Interviewer: The target is a bacterial 8-oxo-dGTP diphosphatase: MKNIEAVAAVIMQGGRVFCAQRKDEGETARLWEFPGGKIEAGETHSQALEREIREELEAGISVEDFIMTVSYQYVHFNLTMHAYRCRLTSGEIVLREHLESRWLAADELDSLPWAPADLPIVARAKELLEREGSSADDGIVTR

The starting design is a 70-residue minibinder: MSEEEREEETAEIYRELIELFAEVHEAIQRLKELQRKYPEYANDPRVAEAIRELYRLQKMFFRILRYLYQ

A model of the two together, with the target as the first chain:
């Protein structure tokens, strides 16, 4: 059984998280994910995340807190995926690989058909968004 | 049952299955930690079997989730 190690960027901004729809190919075709990809030889997790986001979204990110590692067994390989909280630092997002994207609030995340490896990350992302929302939104909506 | 009530029920079921999937994932991680921390369980075939069954359960939950979105 082949083993693949990957990273995923949980890009949070304004009480929302960036979600992207995978292209129409493979076992996870058209399912939603947090963008990322395989770690290449010699890369740290941060380097892999920055490269993948530049390649896939034409954007820069700051890699911040480690969230969790997910293990999932697909039909032909085992996936180990390390998810990190990230912040967008530069660039206007341009989808190079994904079919669609959305910025979603915590209560909207349950409405998407997620790839199975991303499901535990969705649960954690909801908690993170709710924690930030409760501390950040003290009635400063109209300004 | 109205169409709006059916949609709300489907959303609730989906939300519950996502949470269950995440809880099963947590159980898998705890069993792997038990194997790592305690040498007597590192190669225990019963712990290995438990982990396999939990992965199978995740695949079953995912199958249900996928059908809810077709």
């Amino acid at each position: 059984m082949k083993n693949i190690e990957a990273v995923a960027a949980v890009i949070m901004q304004g009480g929302r998280v960036f979600c992207a729809q995978r292209k129409d190919e493979g076992e996870t075709a058209r399912l939603w994910e947090f963008p990322g990809g395989k770690i290449e030889a010699g890369e740290t997790h941060s380097q892999a995340l920055e490269r993948e986001i530049r390649e896939e979204l034409e954007a820069g990110i700051s890699v911040e807190d480690f969230i969790m590692t997910v293990s999932y067994q697909y039909v032909h390989f085992n996936l180990t995926m390390h998810a990190y909280r990230c912040r967008l630092t530069s660039g206007e997002i341009v989808l190079r690989e994904h079919l669609e994207s959305r910025w979603l609030a915590a209560d909207e995340l349950d409405s998407l058909p997620w790839a199975p490896a991303d499901l535990p990350i969705v649960a954690r992302a909801k908690e993170l968004l709710e924690r930030e929302g409760s501390s950040a939104d003290d009635g400063i909506v109209t300004r | 049952m109205s169409e709006e009530e059916r949609e709300e029920e489907t959303a609730e079921i989906y939300r519950e299955l996502i949470e269950l999937f995440a809880e099963v994932h947590e159980a898998i991680q705890r069993l792997k930690e038990l194997q790592r921390k305690y040498p007597e369980y590192a190669n225990d075939p019963r712990v290995a079997e438990a982990i396999r069954e939990l992965y199978r359960l995740q695949k079953m939950f995912f199958r249900i989730l996928r059908y809810l979105y077709q």

How does it sit?

Designer: Every structure and outcome here is computed, with no laboratory measurement. The binder's two helices cover a nonpolar patch around target Pro116, Leu119 and Pro120, flanked by the target's acidic Asp110 and its strand from Met68 to Gln73.

Interviewer: The first mutant combines F21I and L65W. Binder Phe21 rests on target Tyr72, Pro116, Leu119 and Pro120, and binder Leu65 on the same leucine. Would you expect these substitutions to help engagement?

Designer: No, they should hinder it severely. No reliable pose emerges. Isoleucine may underfill the patch, or tryptophan may crowd it.

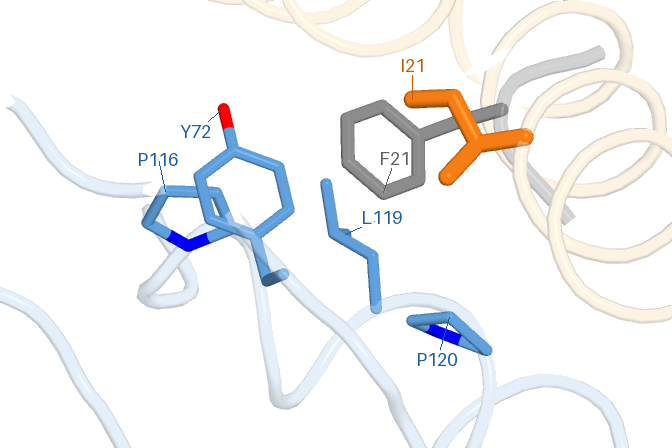
F21I beside target Tyr72, Pro116, Leu119 and Pro120, with the old side chain gray, the new orange and target residues blue. Throughout, dashed lines are the polar contacts of just the one model drawn; the text follows the consensus of the predictions, so the two can differ.

Interviewer: Binder Tyr14 touches target Asp110 and hydrogen-bonds to the target's Leu112 backbone, while binder Gln58 meets target Tyr72. Is Y14H with Q58F likely to gain or lose affinity?

Designer: Likely to lose a great deal. The binder's placement becomes uncertain, and neither substitution can be singled out.

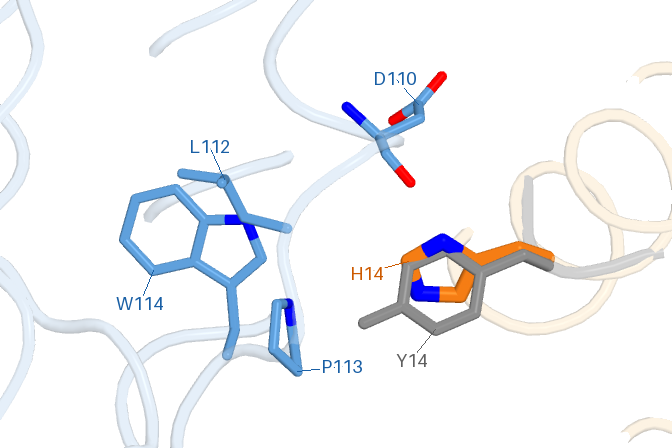
Y14H, overlaid on the earlier pose, near target Asp110 and Leu112.

Interviewer: Binder Ala11 has no steady contact, and binder Lys32 hydrogen-bonds to target Ser71. Do A11R and K32E strengthen the hold?

Designer: Yes, predicted binding strengthens, making this the running best. Binder Arg11 only grazes target Asp110, as binder Glu32 does target Ser71. Binder Gln29 gains a hydrogen bond to the target's Thr69 backbone, though binder Arg15 nears the like-charged target Lys126. Extra positive charge near the aspartate may help.

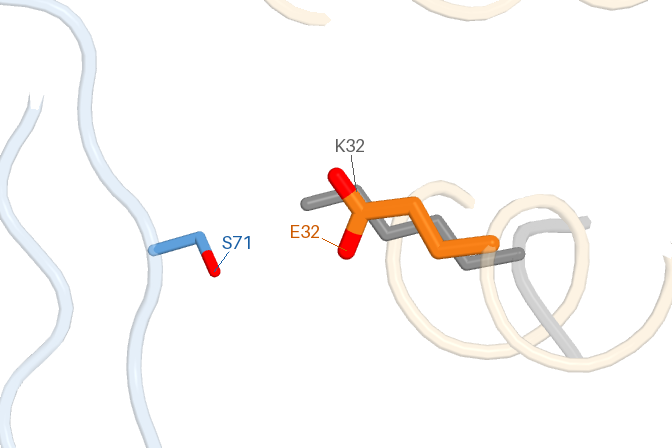
K32E beside target Ser71.

Interviewer: Binder Ile18 lies against target Asp110 and Leu119, and binder Tyr55 along target Ser71 to Gln73. Do I18Y and Y55E make a weaker or stronger partner?

Designer: Much weaker, the prediction suggests, with no settled pose. Tyrosine may be too bulky at 18, or glutamate unsuited to the strand.

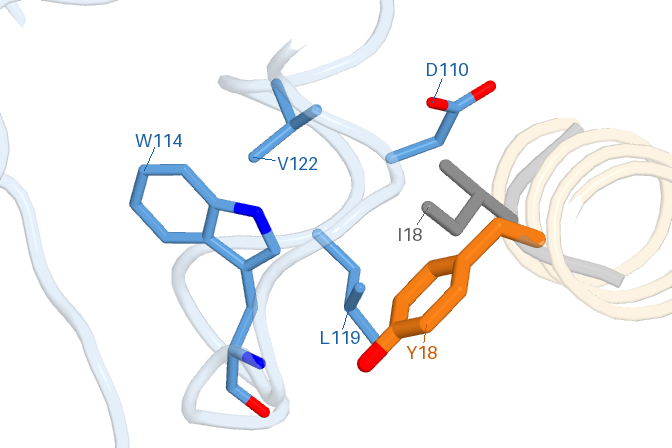
I18Y, overlaid on the earlier pose, near target Asp110 and Leu119.

Interviewer: Binder His25 contacts target Val70, Pro120 and the Ser71 backbone, and binder Phe62 covers target Leu31 and Pro116. Does the H25V, F62A mutant bind more tightly than the running best?

Designer: No, modelled binding is far weaker and the pose unreliable. Both side chains shrink, probably sacrificing packing.

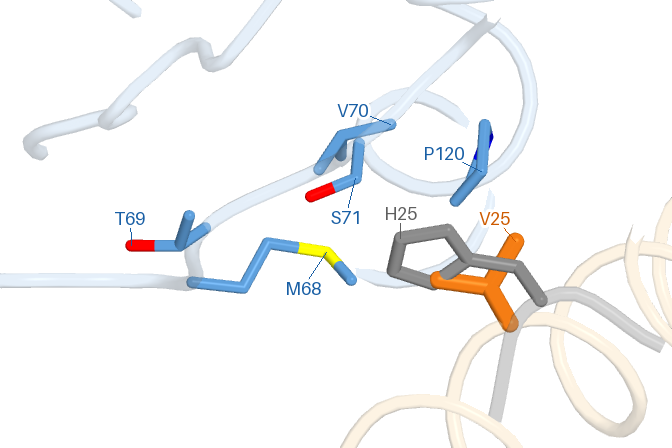
H25V beside target Val70, Ser71 and Pro120.

Interviewer: Binder Glu19 brushes target Ala123, and binder Phe21 covers the nonpolar patch. Would you expect E19K with F21S to help?

Designer: No, they should greatly hinder engagement. No convincing complex forms, plausibly because small, polar serine cannot replace the ring.

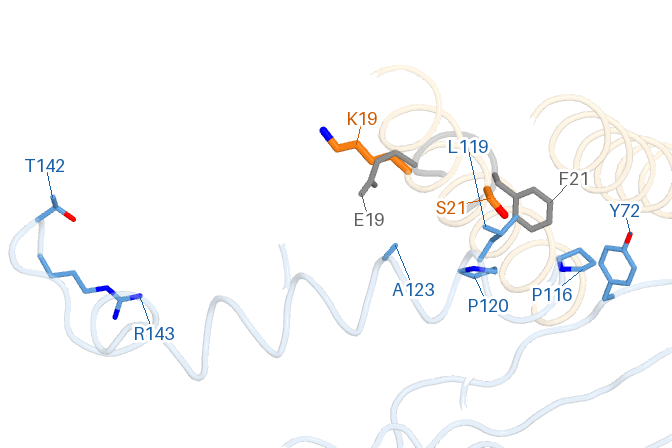
F21S and E19K with target Tyr72, Pro116, Leu119, Pro120 and Ala123.

Interviewer: Binder Arg11 grazes target Asp110, and binder Gln29 bonds to target Thr69. How would you assess R11F with Q29S?

Designer: Likely to lose affinity. Binder Phe11 leans on target Asp110, but binder Ser29 makes no steady contact, and binder Arg15 loses its salt bridge to that aspartate. The lost polar interactions may outweigh the packing.

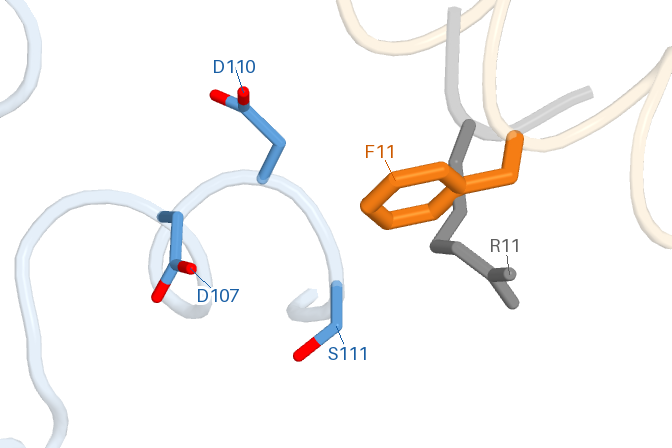
R11F near target Asp107, Asp110 and Ser111.

Interviewer: Binder Tyr55 lines the target strand, and binder Leu65 meets target Leu119. Do Y55K and L65V strengthen the hold?

Designer: No, predicted binding gets much weaker, without a dependable pose. Valine may be too short to reach, though the pair leaves the cause open.

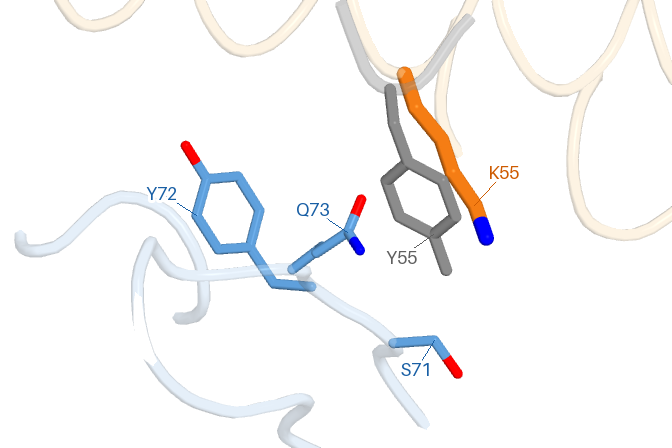
Y55K beside target Ser71, Tyr72 and Gln73.

Interviewer: Y14M alone replaces the binder tyrosine contacting target Asp110 and Leu112. Weaker or stronger?

Designer: Stronger, by prediction, and it becomes the running best. Binder Met14 only skims target Asp110 and Ser111. Binder Phe62 lets go of target Leu31, and binder Tyr69 of target Ser111. These contacts don't explain the gain.

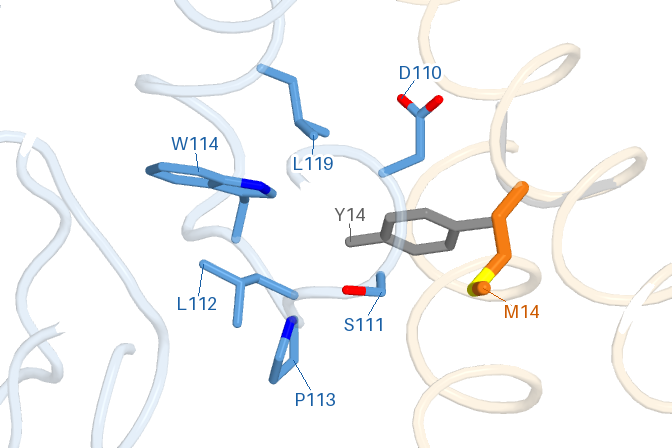
Y14M near target Asp110, Ser111 and Leu112.

Interviewer: Binder Arg15 rests on target Asp110, and binder Gln58 now just brushes target Tyr72. Is binding tighter with R15H and Q58W?

Designer: No, it is expected to be far weaker, with no clear placement. Lost charge or added bulk could be responsible.

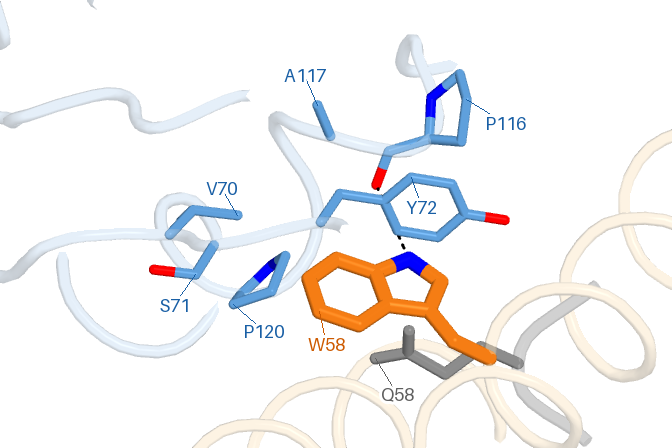
Q58W near target Val70, Tyr72 and Pro116.

Interviewer: F21E alters the binder's central ring, and Y69L the tyrosine touching target Pro113 and bonding to the target's Leu112 backbone. Should they help?

Designer: No, they should hinder engagement badly. The pose is unresolved. Burying a charge is probably costly, and leucine's side chain cannot hydrogen-bond.

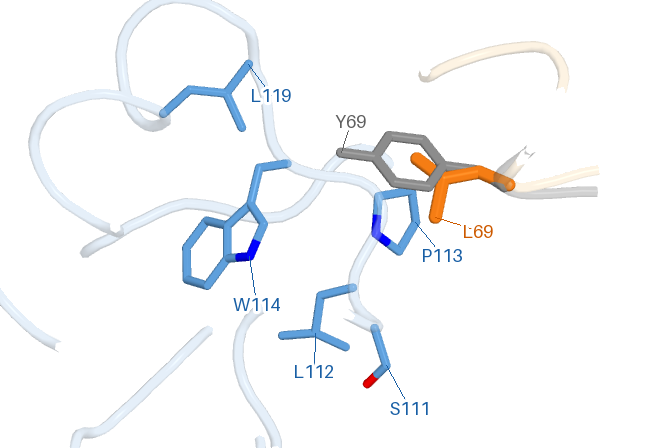
Y69L, overlaid on the earlier pose, near target Leu112 and Pro113.

Interviewer: Q29A trims the binder side chain that bonds to the target's Thr69 backbone. Gain or loss?

Designer: Likely neither; affinity probably holds, and the running best keeps Gln29. That bond goes, as does binder Phe21's contact with target Tyr72. Packing by binder Arg11 against target Ser111, and binder Met14 against target Asp110 and Trp114, may compensate.

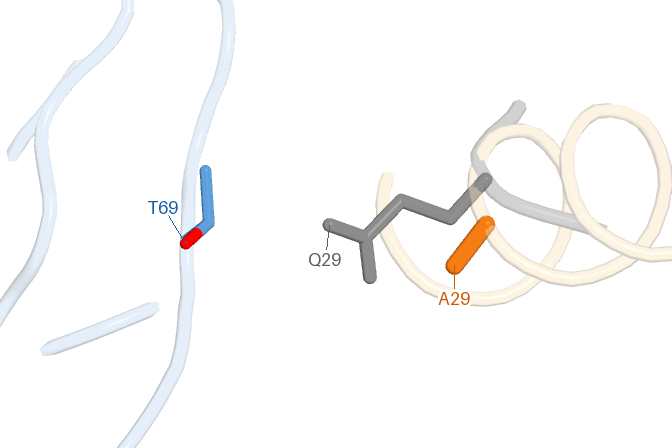
Q29A beside target Thr69.

Interviewer: Binder Arg15 meets target Asp110, and binder Ala22 lightly touches target Pro120 and Ala123. Do R15H and A22M strengthen binding?

Designer: No, computed binding falls sharply, leaving no trustworthy pose. Both R15H mutants fare poorly, which suggests the arginine matters, but methionine could also crowd the target helix.

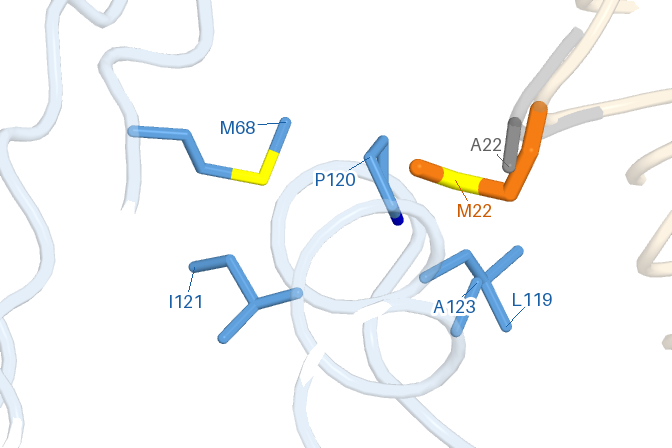
A22M, overlaid on the earlier pose, near target Pro120 and Ala123.

Interviewer: Binder Phe61 has no lasting contact, and binder Phe62 sits on target Pro116. Do F61I and F62H make a weaker or stronger partner?

Designer: Stronger, it appears from the prediction, and both carry forward. Binder His62 keeps the proline contact and adds a hydrogen bond to the target's Trp114 backbone. That may explain the gain, although binder Ile61, still without steady contact, could contribute indirectly.

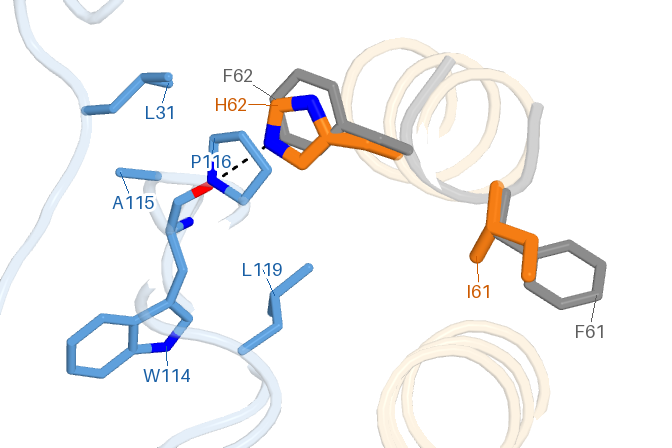
F62H and F61I with target Trp114 and Pro116.

Interviewer: Binder His25 nestles against target Val70 and Pro120. Does H25K bind more tightly than the running best?

Designer: No, predicted binding is far weaker, and the placement doubtful. This site seems to prefer a compact ring to a long, charged chain.

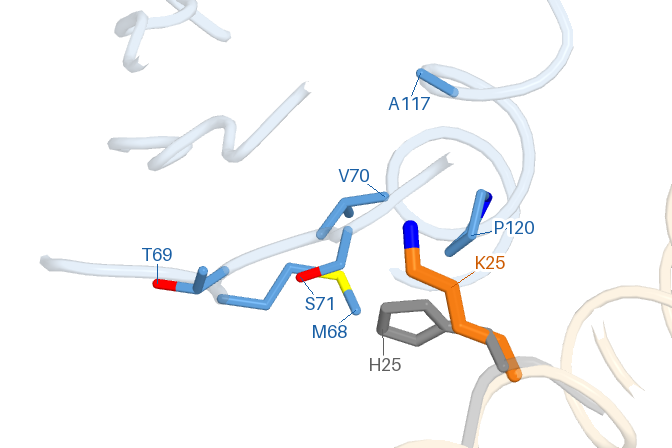
H25K, overlaid on the earlier pose, near target Val70 and Pro120.

Interviewer: Binder Glu32 skims target Ser71, and binder Leu65 contacts target Leu119. Would E32R with L65M help?

Designer: No, modelled engagement seems unaffected, so neither is kept. Both contacts persist. Binder Ile18 reaches target Val122 and binder Arg66 reaches target Leu31, while binder Gln29 loses its hydrogen bond. Methionine probably fills leucine's role.

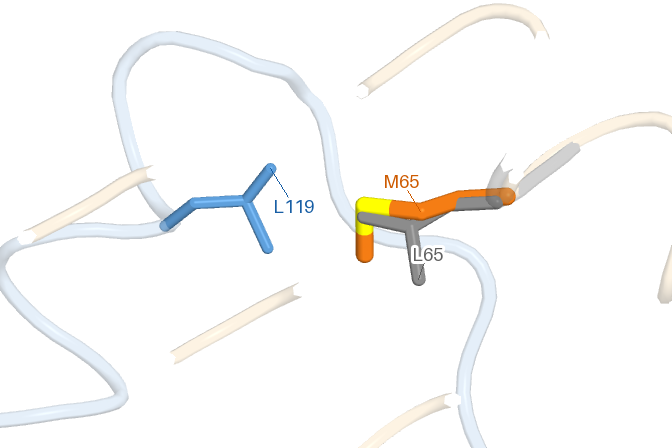
L65M beside target Leu119.

Interviewer: Binder Met14 grazes target Asp110, and binder Tyr55 covers target Ser71 to Gln73. Is M14R with Y55K likely to gain or lose affinity?

Designer: Likely to gain, giving a new running best. Binder Arg14 settles against target Asp110, while binder Lys55 merely brushes target Gln73. Binder Arg15 and His25 bond to the backbones of target Asp107 and Ser71, respectively. Binder Arg66 meets target Leu31, and binder Gln58 leaves target Tyr72. Charge attraction at 14 may help, and Y55K is evidently tolerable in this setting.

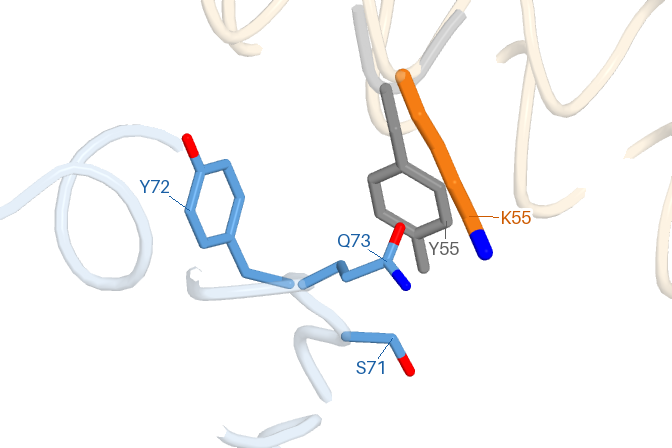
Y55K near target Ser71, Tyr72 and Gln73.

Interviewer: Binder Arg11 skims target Asp110, and binder Lys59 hydrogen-bonds to the target's Gln73 backbone. Do R11F and K59R strengthen the hold?

Designer: No, it is predicted to weaken greatly, with no well-defined pose. Losing charge at 11 may hurt, though arginine might also fit poorly at 59.

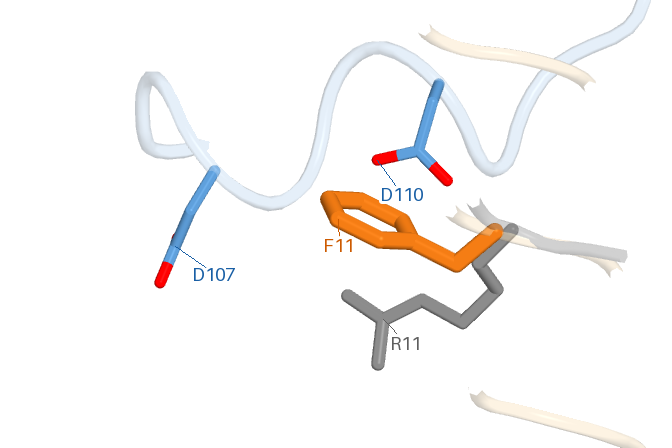
R11F, overlaid on the earlier pose, near target Asp107 and Asp110.

Interviewer: R11E alone reverses that binder charge beside target Asp110. Weaker or stronger?

Designer: Far weaker, by prediction. Binder Glu11 has no steady contact, and binder Arg15 loses both its salt bridge to target Asp110 and its bond to target Asp107. Repulsion from those aspartates is the likely cause, so even a light contact can matter through charge.

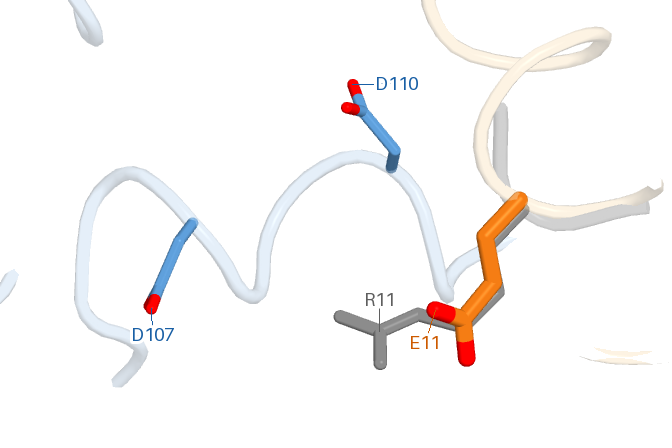
R11E near target Asp107 and Asp110.

Interviewer: Which design comes out best overall?

Designer: The one carrying A11R, Y14R, K32E, Y55K, F61I and F62H, with a confidently modelled interface and far better predicted binding than the start: MSEEEREEETREIRRELIELFAEVHEAIQRLEELQRKYPEYANDPRVAEAIRELKRLQKMIHRILRYLYQ

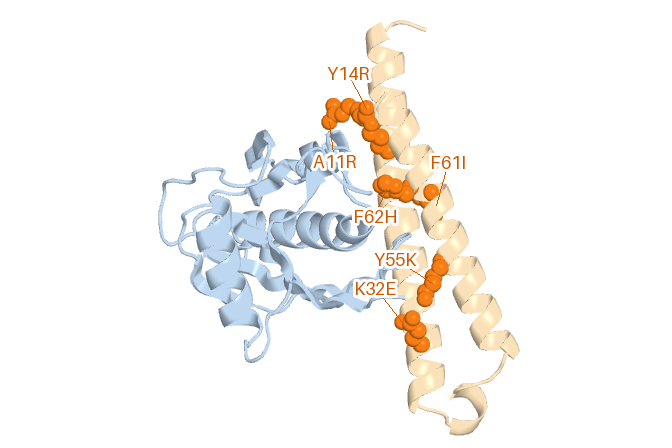
The final complex, with the target pale blue, the binder pale orange and side chains that differ from the start as orange spheres.

Interviewer: What does this target want from a binder?

Designer: The predictions favor a nonpolar center, with binder Ile18, Phe21, a small Ala22 and leucine or methionine at 65 over target Pro116, Leu119 and Pro120. Beside it, they favor arginines at binder positions 11, 14 and 15, facing target Asp107 and Asp110. Around the rim, binder His25, His62 and Tyr69 supply rings that both pack and hydrogen-bond to the target backbone, and binder Lys59 adds another backbone bond. Binder positions 29 and 32 look more forgiving.

They argue against glutamate at 11 and lysine at 25. Replacing Phe21 or enlarging binder positions 18, 22 or 58 also looks risky, though that evidence comes only from paired substitutions.